The target is a bacterial PadR-family transcription regulator (a PadR N-terminal domain-containing protein): MDKEIMKGSIDILLLSIVNTKDMYGYEMVKKLKHNSGELYNMGEGTLYPALKRLENKKWLESYWDNPEVGARRKYYRITDSGKKELARKLQEWKKISDLIKVCSEGIAWIKPLKPTLGKS

The starting design is a 71-residue minibinder: SSSRIIRNIIELRQIFERVAERNPGGNREELLKEMRREAEEFVRRTGMSEELAQILFSMVAMFFFLSRSAQ

The two are predicted to dock like this:
């Protein structure tokens, strides 16, 4: 229940930041923390299962860098299908946000005028 | 549970809008700092788990700043 919303939100957040540039896991955690005003410190137990899920869906792909010195890092990049899915998810989330705004602004409201989408 | 989450998203969005209205020249970092401060009080009131609250805050922040996309 809450888990499915959390997974869906995590997927959107990760795809969004990797869409800006290829990143390895530590970079993603830093970027999420920065983008949330230092609030969200995603743990490895959340990050890496999400990355595996996104890679299995082929929305991300990974590669190893080729450093002259030091340990190799596993980078993730968004695929073309990942970009399409991100756009679709953002559109869906925007529709929810727009419906919430209409319902809160003075359609007065307490009873749903439309069935909740969760049942349809 | 779904309607409670939707209501929490509405409240967080309203917090973001009020903070932006009070700080019309604020940059992203300044706005996020104020938004976080006000959201923490709201989260305490709702009883949401910390992880869910942080994820919802991050989502609302992303959409808020995307919609202002002049940045």

The site is mostly helical. Binder helix 3 lies across a largely nonpolar surface, including target M6, I12, L13, L90 and W93, and reaches the target loop at L39 and Y40. Helix 2 meets the same loop, while helix 1 rests against target W93, S97 and I100. All structures and effects on binding here are a prediction model's presumably sensible guesses, and none has been measured. Each variant is compared with the current lead, initially the starting design.

E40D/Q54L ranks far worse. Binder E40, on helix 2, only grazes target L39, whereas Q54, on helix 3, rests against target L39 and Y40. After the swaps, the binder cannot be placed reliably, so its new contacts are unknown. Losing the polar amide beside the loop may be the larger cost.

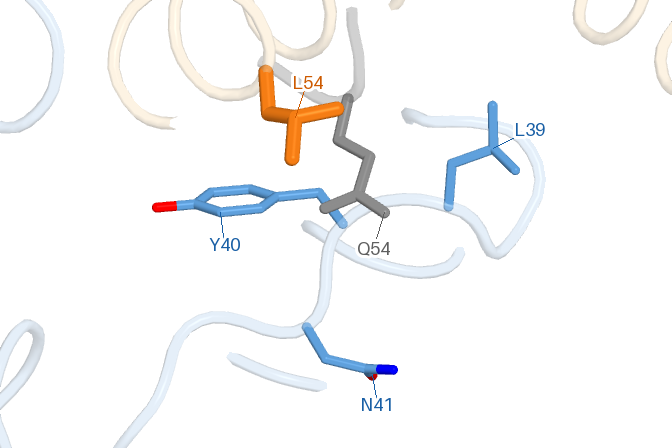
Q54L is shown with the old side chain in gray, the new one in orange, and target L39, Y40 and N41 in blue. Here and below, any dashes link polar atoms that lie close in one sampled model; the text follows the consensus of the predictions, so the two can differ.

L52E/F63W is predicted to be very harmful. In the lead, these helix 3 residues cover nonpolar patches: L52 meets target M6, and F63 meets target L90 and W93. The variant has no trustworthy binding mode. Glutamate may be repelled by nearby target D2, and tryptophan may be too bulky.

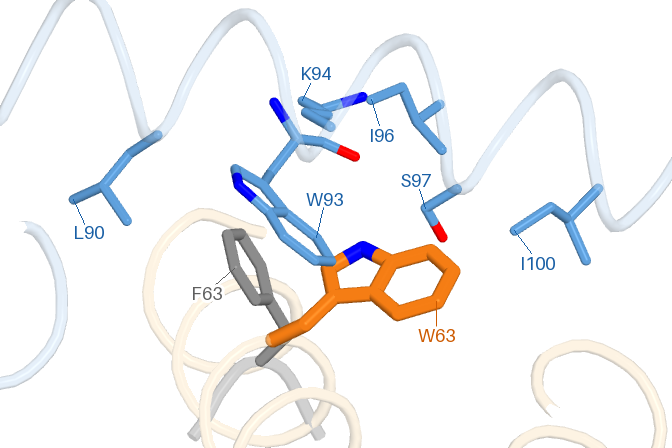
F63W is shown among target L90, W93, K94, I96, S97 and I100.

R28Q/Q54Y ranks far below the lead. Binder R28, on helix 2, hardly reaches target N35, so suspicion falls on position 54, where a rigid ring may fit poorly against target L39 and Y40. The predicted complex is too uncertain to confirm this.

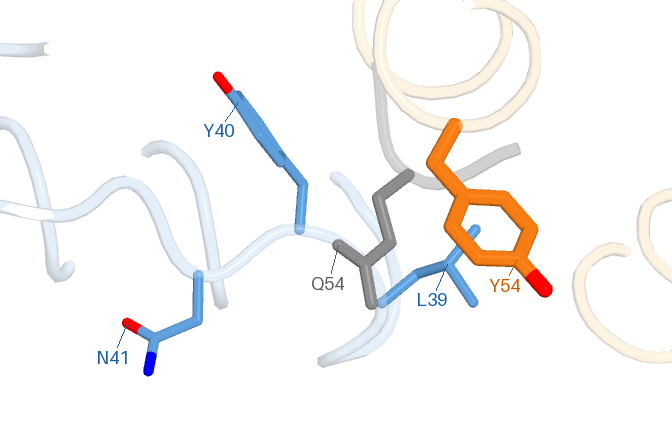
Q54Y appears beside target L39, Y40 and N41.

With I10Q/R36F, the design ranks much worse. Binder I10, on helix 1, normally touches target I100, and R36, on helix 2, hydrogen-bonds to the backbone of target G37 and E38. Glutamine makes a hydrophobic contact polar, and phenylalanine brings a ring to the loop. Either could explain why the binder no longer settles into place.

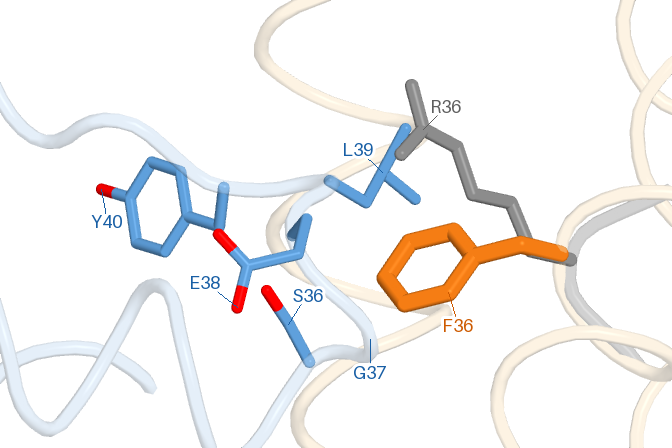
R36F is overlaid on the earlier design's pose, beside target S36 through Y40.

E51A/L52K is predicted to be harmless, ranking about level with the lead. On helix 3, alanine gives up E51's contact with target M6 and its hydrogen bond to target T46. K52 keeps touching M6 and forms a salt bridge with target D2, while binder L56 also reaches M6. Gains and losses may cancel, and the swaps are not kept.

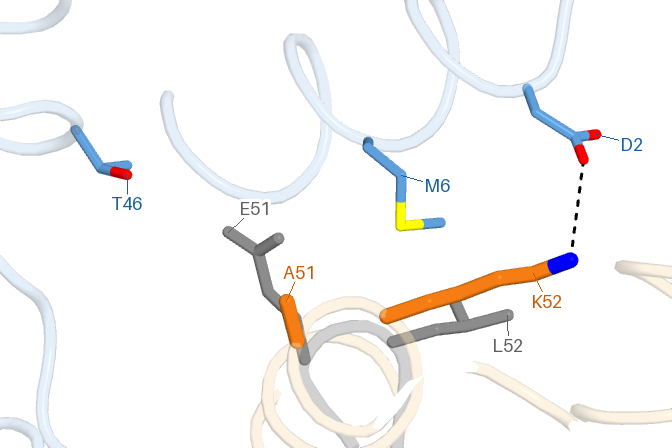
E51A/L52K is shown with target D2, M6 and T46.

E51D/M59V ranks far worse. Binder M59, on helix 3, nestles among target S9, I12, L13 and W93, and a short, branched valine probably cannot fill that space. No dependable complex emerges. Since position 51 has already accepted alanine, M59V is the likelier cause, though aspartate may contribute.

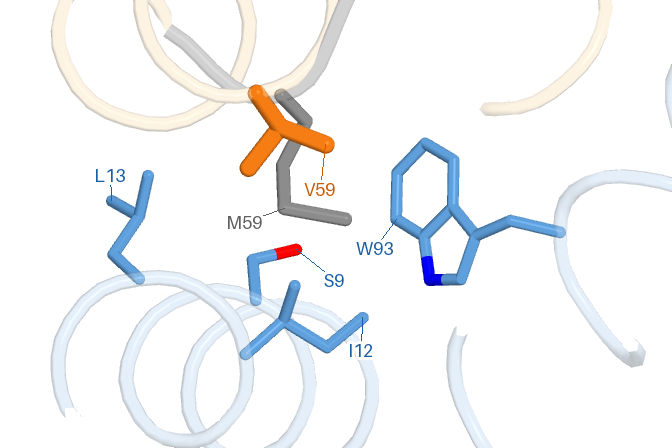
M59V appears among target S9, I12, L13 and W93.

The prediction for R36E/E51N is strongly harmful. Glutamate cannot donate R36's hydrogen bonds to the target backbone and brings negative charge near target E38, while asparagine may fall short of target T46. These remain inferences, because the variant's placement is unclear.

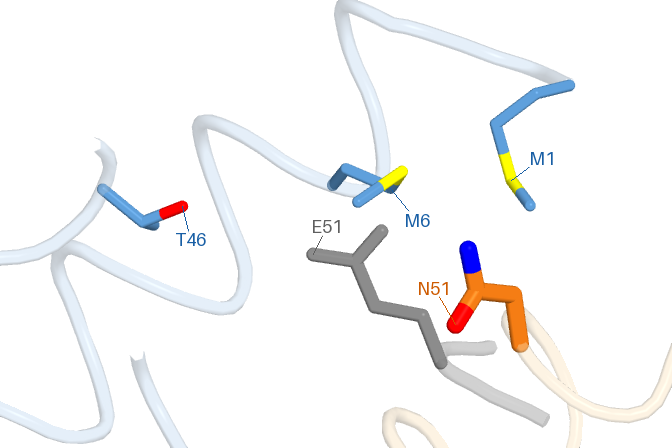
E51N is shown near target M1, M6 and T46.

I9L/R36A ranks far better. On helix 1, L9 keeps the contact with target W93 and adds target I100. A36 abandons the backbone hydrogen bonds and simply touches target G37. The binder shifts: its I10 gains target C103, its R13 gains target I100 and S104, and its L32 leaves G37. A small residue at the loop may let helix 1 seat more snugly, although neither swap is tested alone. This becomes the current lead.

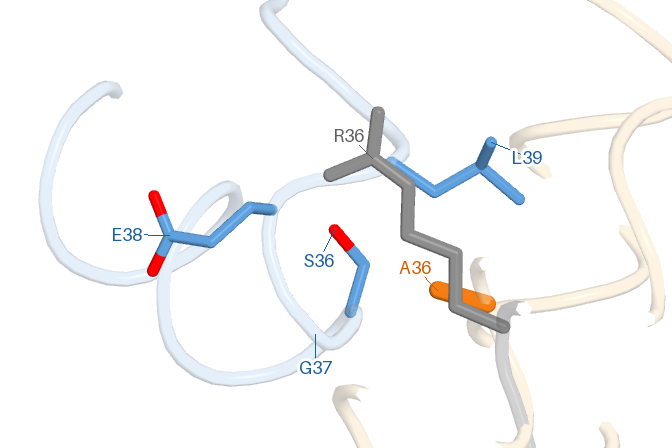
R36A is shown against target S36, G37, E38 and L39.

E40G/M59Y ranks far worse than this new lead. Binder E40 only brushes target L39, but glycine could destabilize helix 2. Tyrosine may be too wide and rigid for M59's niche between target L13 and W93. The binder's position becomes uncertain.

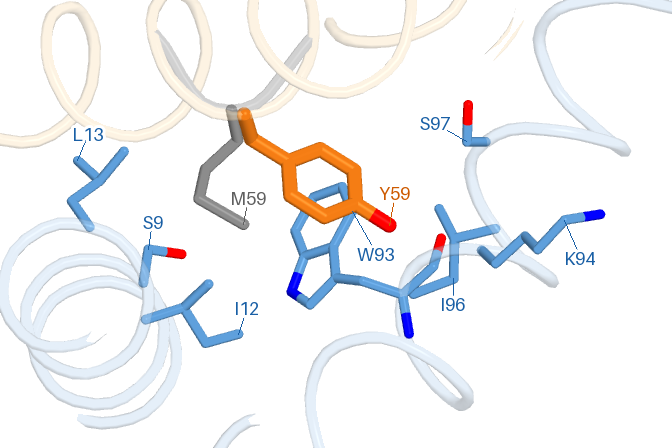
M59Y is overlaid on the earlier pose, with target residues including S9, I12, L13 and W93.

R13W/E17Q leaves the ranking about unchanged. On helix 1, tryptophan covers target I100, K101 and S104 as arginine does, and Q17 hydrogen-bonds to S104. The swaps remove like-charge pairings with target K101 and E105, but binder V60 loses target I100 and binder M62 loses target L13, perhaps offsetting that relief. The lead stays.

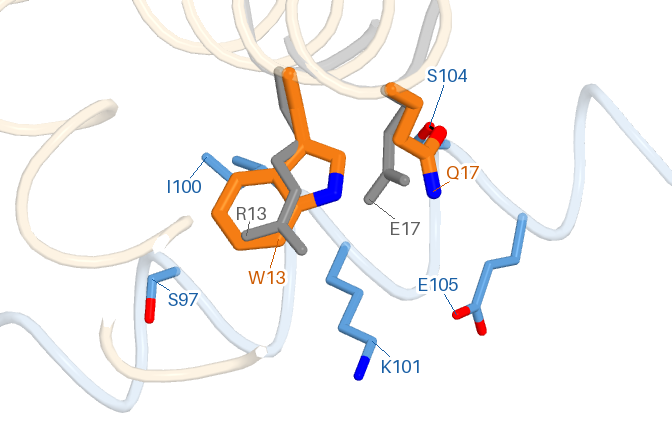
R13W/E17Q is shown with target S97, I100, K101, S104 and E105.

R13T/F63K is predicted to do great harm. In the lead, binder F63 lies against target L90, W93, K94 and S97. Lysine would put a positive charge on that partly nonpolar patch, close to K94, and threonine lacks R13's reach toward target I100. Neither idea can be checked, since no reliable arrangement is found.

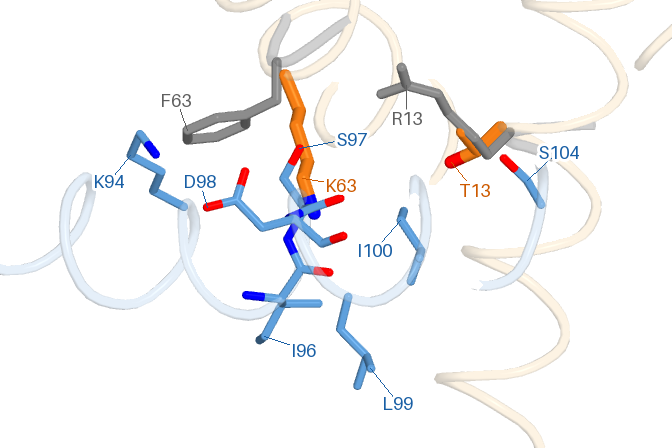
R13T/F63K is overlaid on the earlier pose, with target residues including K94, S97, I100 and S104.

I10S/E17K ranks much worse. Lysine at binder position 17 ought to suit nearby target E105, yet the variant does not dock convincingly. The more plausible cause is serine, too small and polar to replace binder I10 against target I100 and C103.

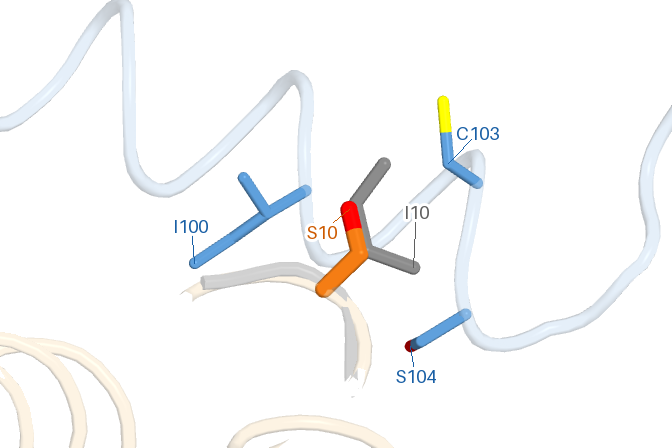
I10S is overlaid on the earlier pose, beside target I100, C103 and S104.

For I10M/E29A, the ranking falls steeply. Methionine keeps binder position 10 hydrophobic but changes the shape offered to target I100 and C103. Alanine trims E29, which on helix 2 leans against target H34. With the complex poorly defined, either swap could be responsible.

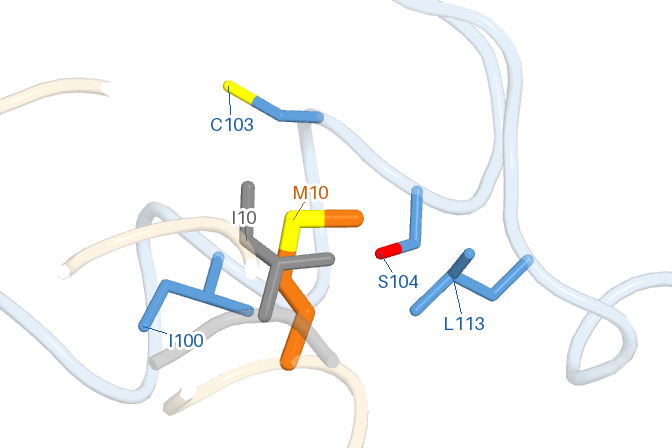
I10M appears with target I100, C103, S104 and L113.

R13H/M62L is predicted to be harmless, with no clear gain. Histidine keeps R13's contacts with target I100 and K101 but not S104, which binder I10 picks up. On helix 3, M62 rests on target I12 and L13, whereas leucine only skims target I12, S16 and L90. Both positions seem to have some latitude, and the lead is unchanged.

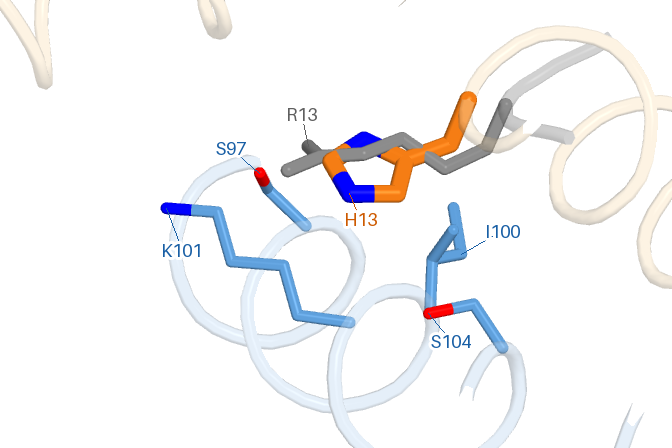
R13H is shown beside target S97, I100, K101 and S104.

Q54F/M59Y ranks far worse. Aromatic rings replace flexible binder side chains, at position 54 against target L39 and Y40 and at 59 in the niche beside target W93. Crowding could explain the lack of a credible binding mode, consistent with the earlier rings at these positions.

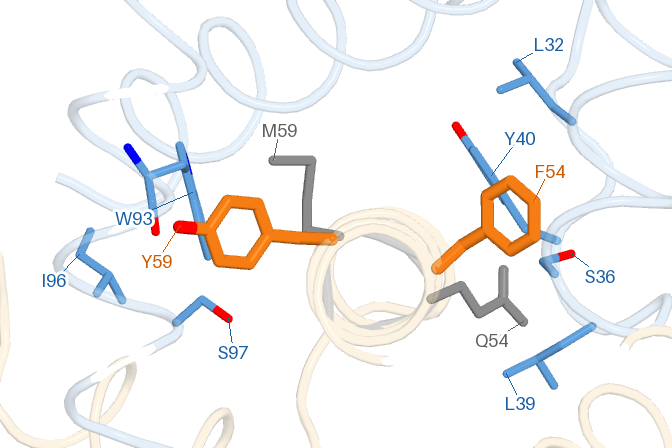
Q54F/M59Y is overlaid on the earlier pose, with target residues including L39, Y40, W93 and I96.

I10L/E51L is predicted to be very harmful. In the lead, binder E51 hydrogen-bonds to target Y40 and T46, which leucine cannot do. Alanine is tolerated there in an earlier variant, however, so the altered branching of binder residue 10 against target I100 and C103 may matter more. The variant's geometry is too doubtful to decide.

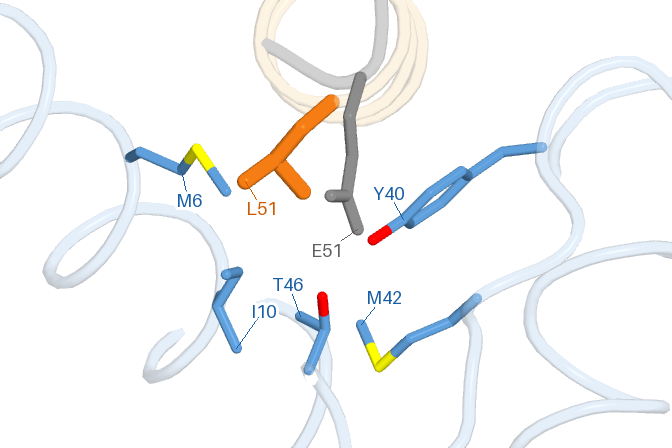
E51L is overlaid on the earlier pose, among target M6, I10, Y40, M42 and T46.

L52F/I55V ranks better. F52 retains leucine's contacts with target D2 and M6 and extends to target I5. One turn along helix 3, the smaller V55 lets go of M6 but still meets target S9, I10 and Y40. The ring probably covers more nonpolar surface, and valine may make room for it, though their contributions cannot be separated. Both swaps are kept.

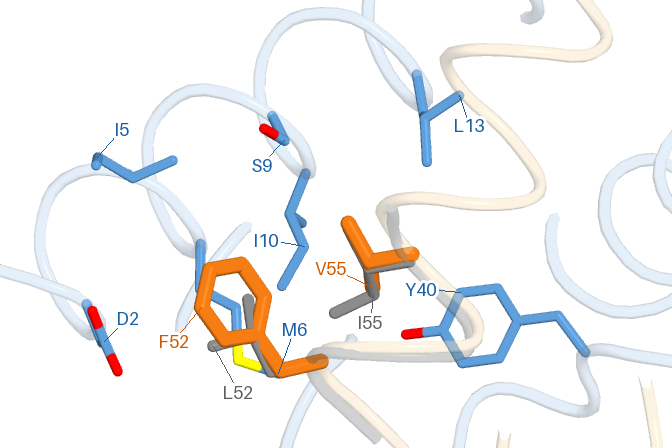
L52F/I55V is shown with target D2, I5, M6, S9, I10, L13 and Y40.

The best design overall carries I9L/R36A/L52F/I55V, ranks far better than the start and has a confidently predicted interface: SSSRIIRNLIELRQIFERVAERNPGGNREELLKEMAREAEEFVRRTGMSEEFAQVLFSMVAMFFFLSRSAQ

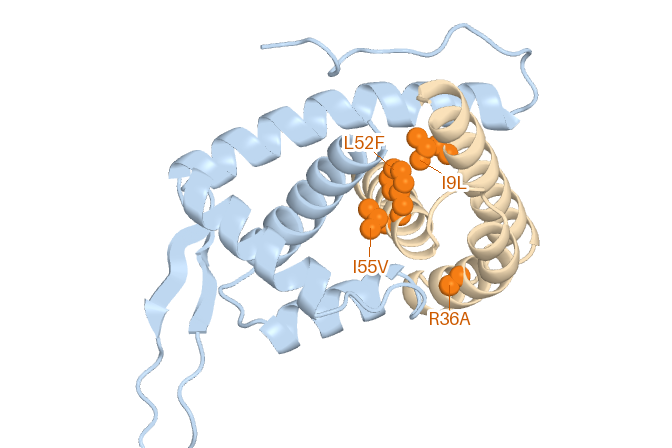
The final complex has the target in pale blue, the binder in pale orange, and side chains that differ from the start as orange spheres.

Against this target, the predictions favor closely fitted hydrophobic side chains on binder helices 1 and 3. On helix 1, that means leucine at 9 and isoleucine at 10, together covering target W93, I100 and C103. On helix 3, it means a flexible methionine at 59 between target L13 and W93, phenylalanine at 63 beside target L90 and W93, and phenylalanine at 52 paired with valine at 55 along the target's first helix. At the target loop, they favor glutamine at binder position 54 and, together with L9, a small alanine at 36, even at the cost of hydrogen bonds.

There is more freedom at binder position 13, which accepts tryptophan or histidine, and at 17 and 62, which accept glutamine and leucine respectively. The predictions argue against replacing binder I10, Q54, M59 or F63, against acidic residues at 36 or 52, and against a ring at 36. Because every swap is tested with a partner, these cautions are inferences, but they suggest that shape counts as much as hydrophobicity here: even variants that exchange one nonpolar side chain for another can rank far worse.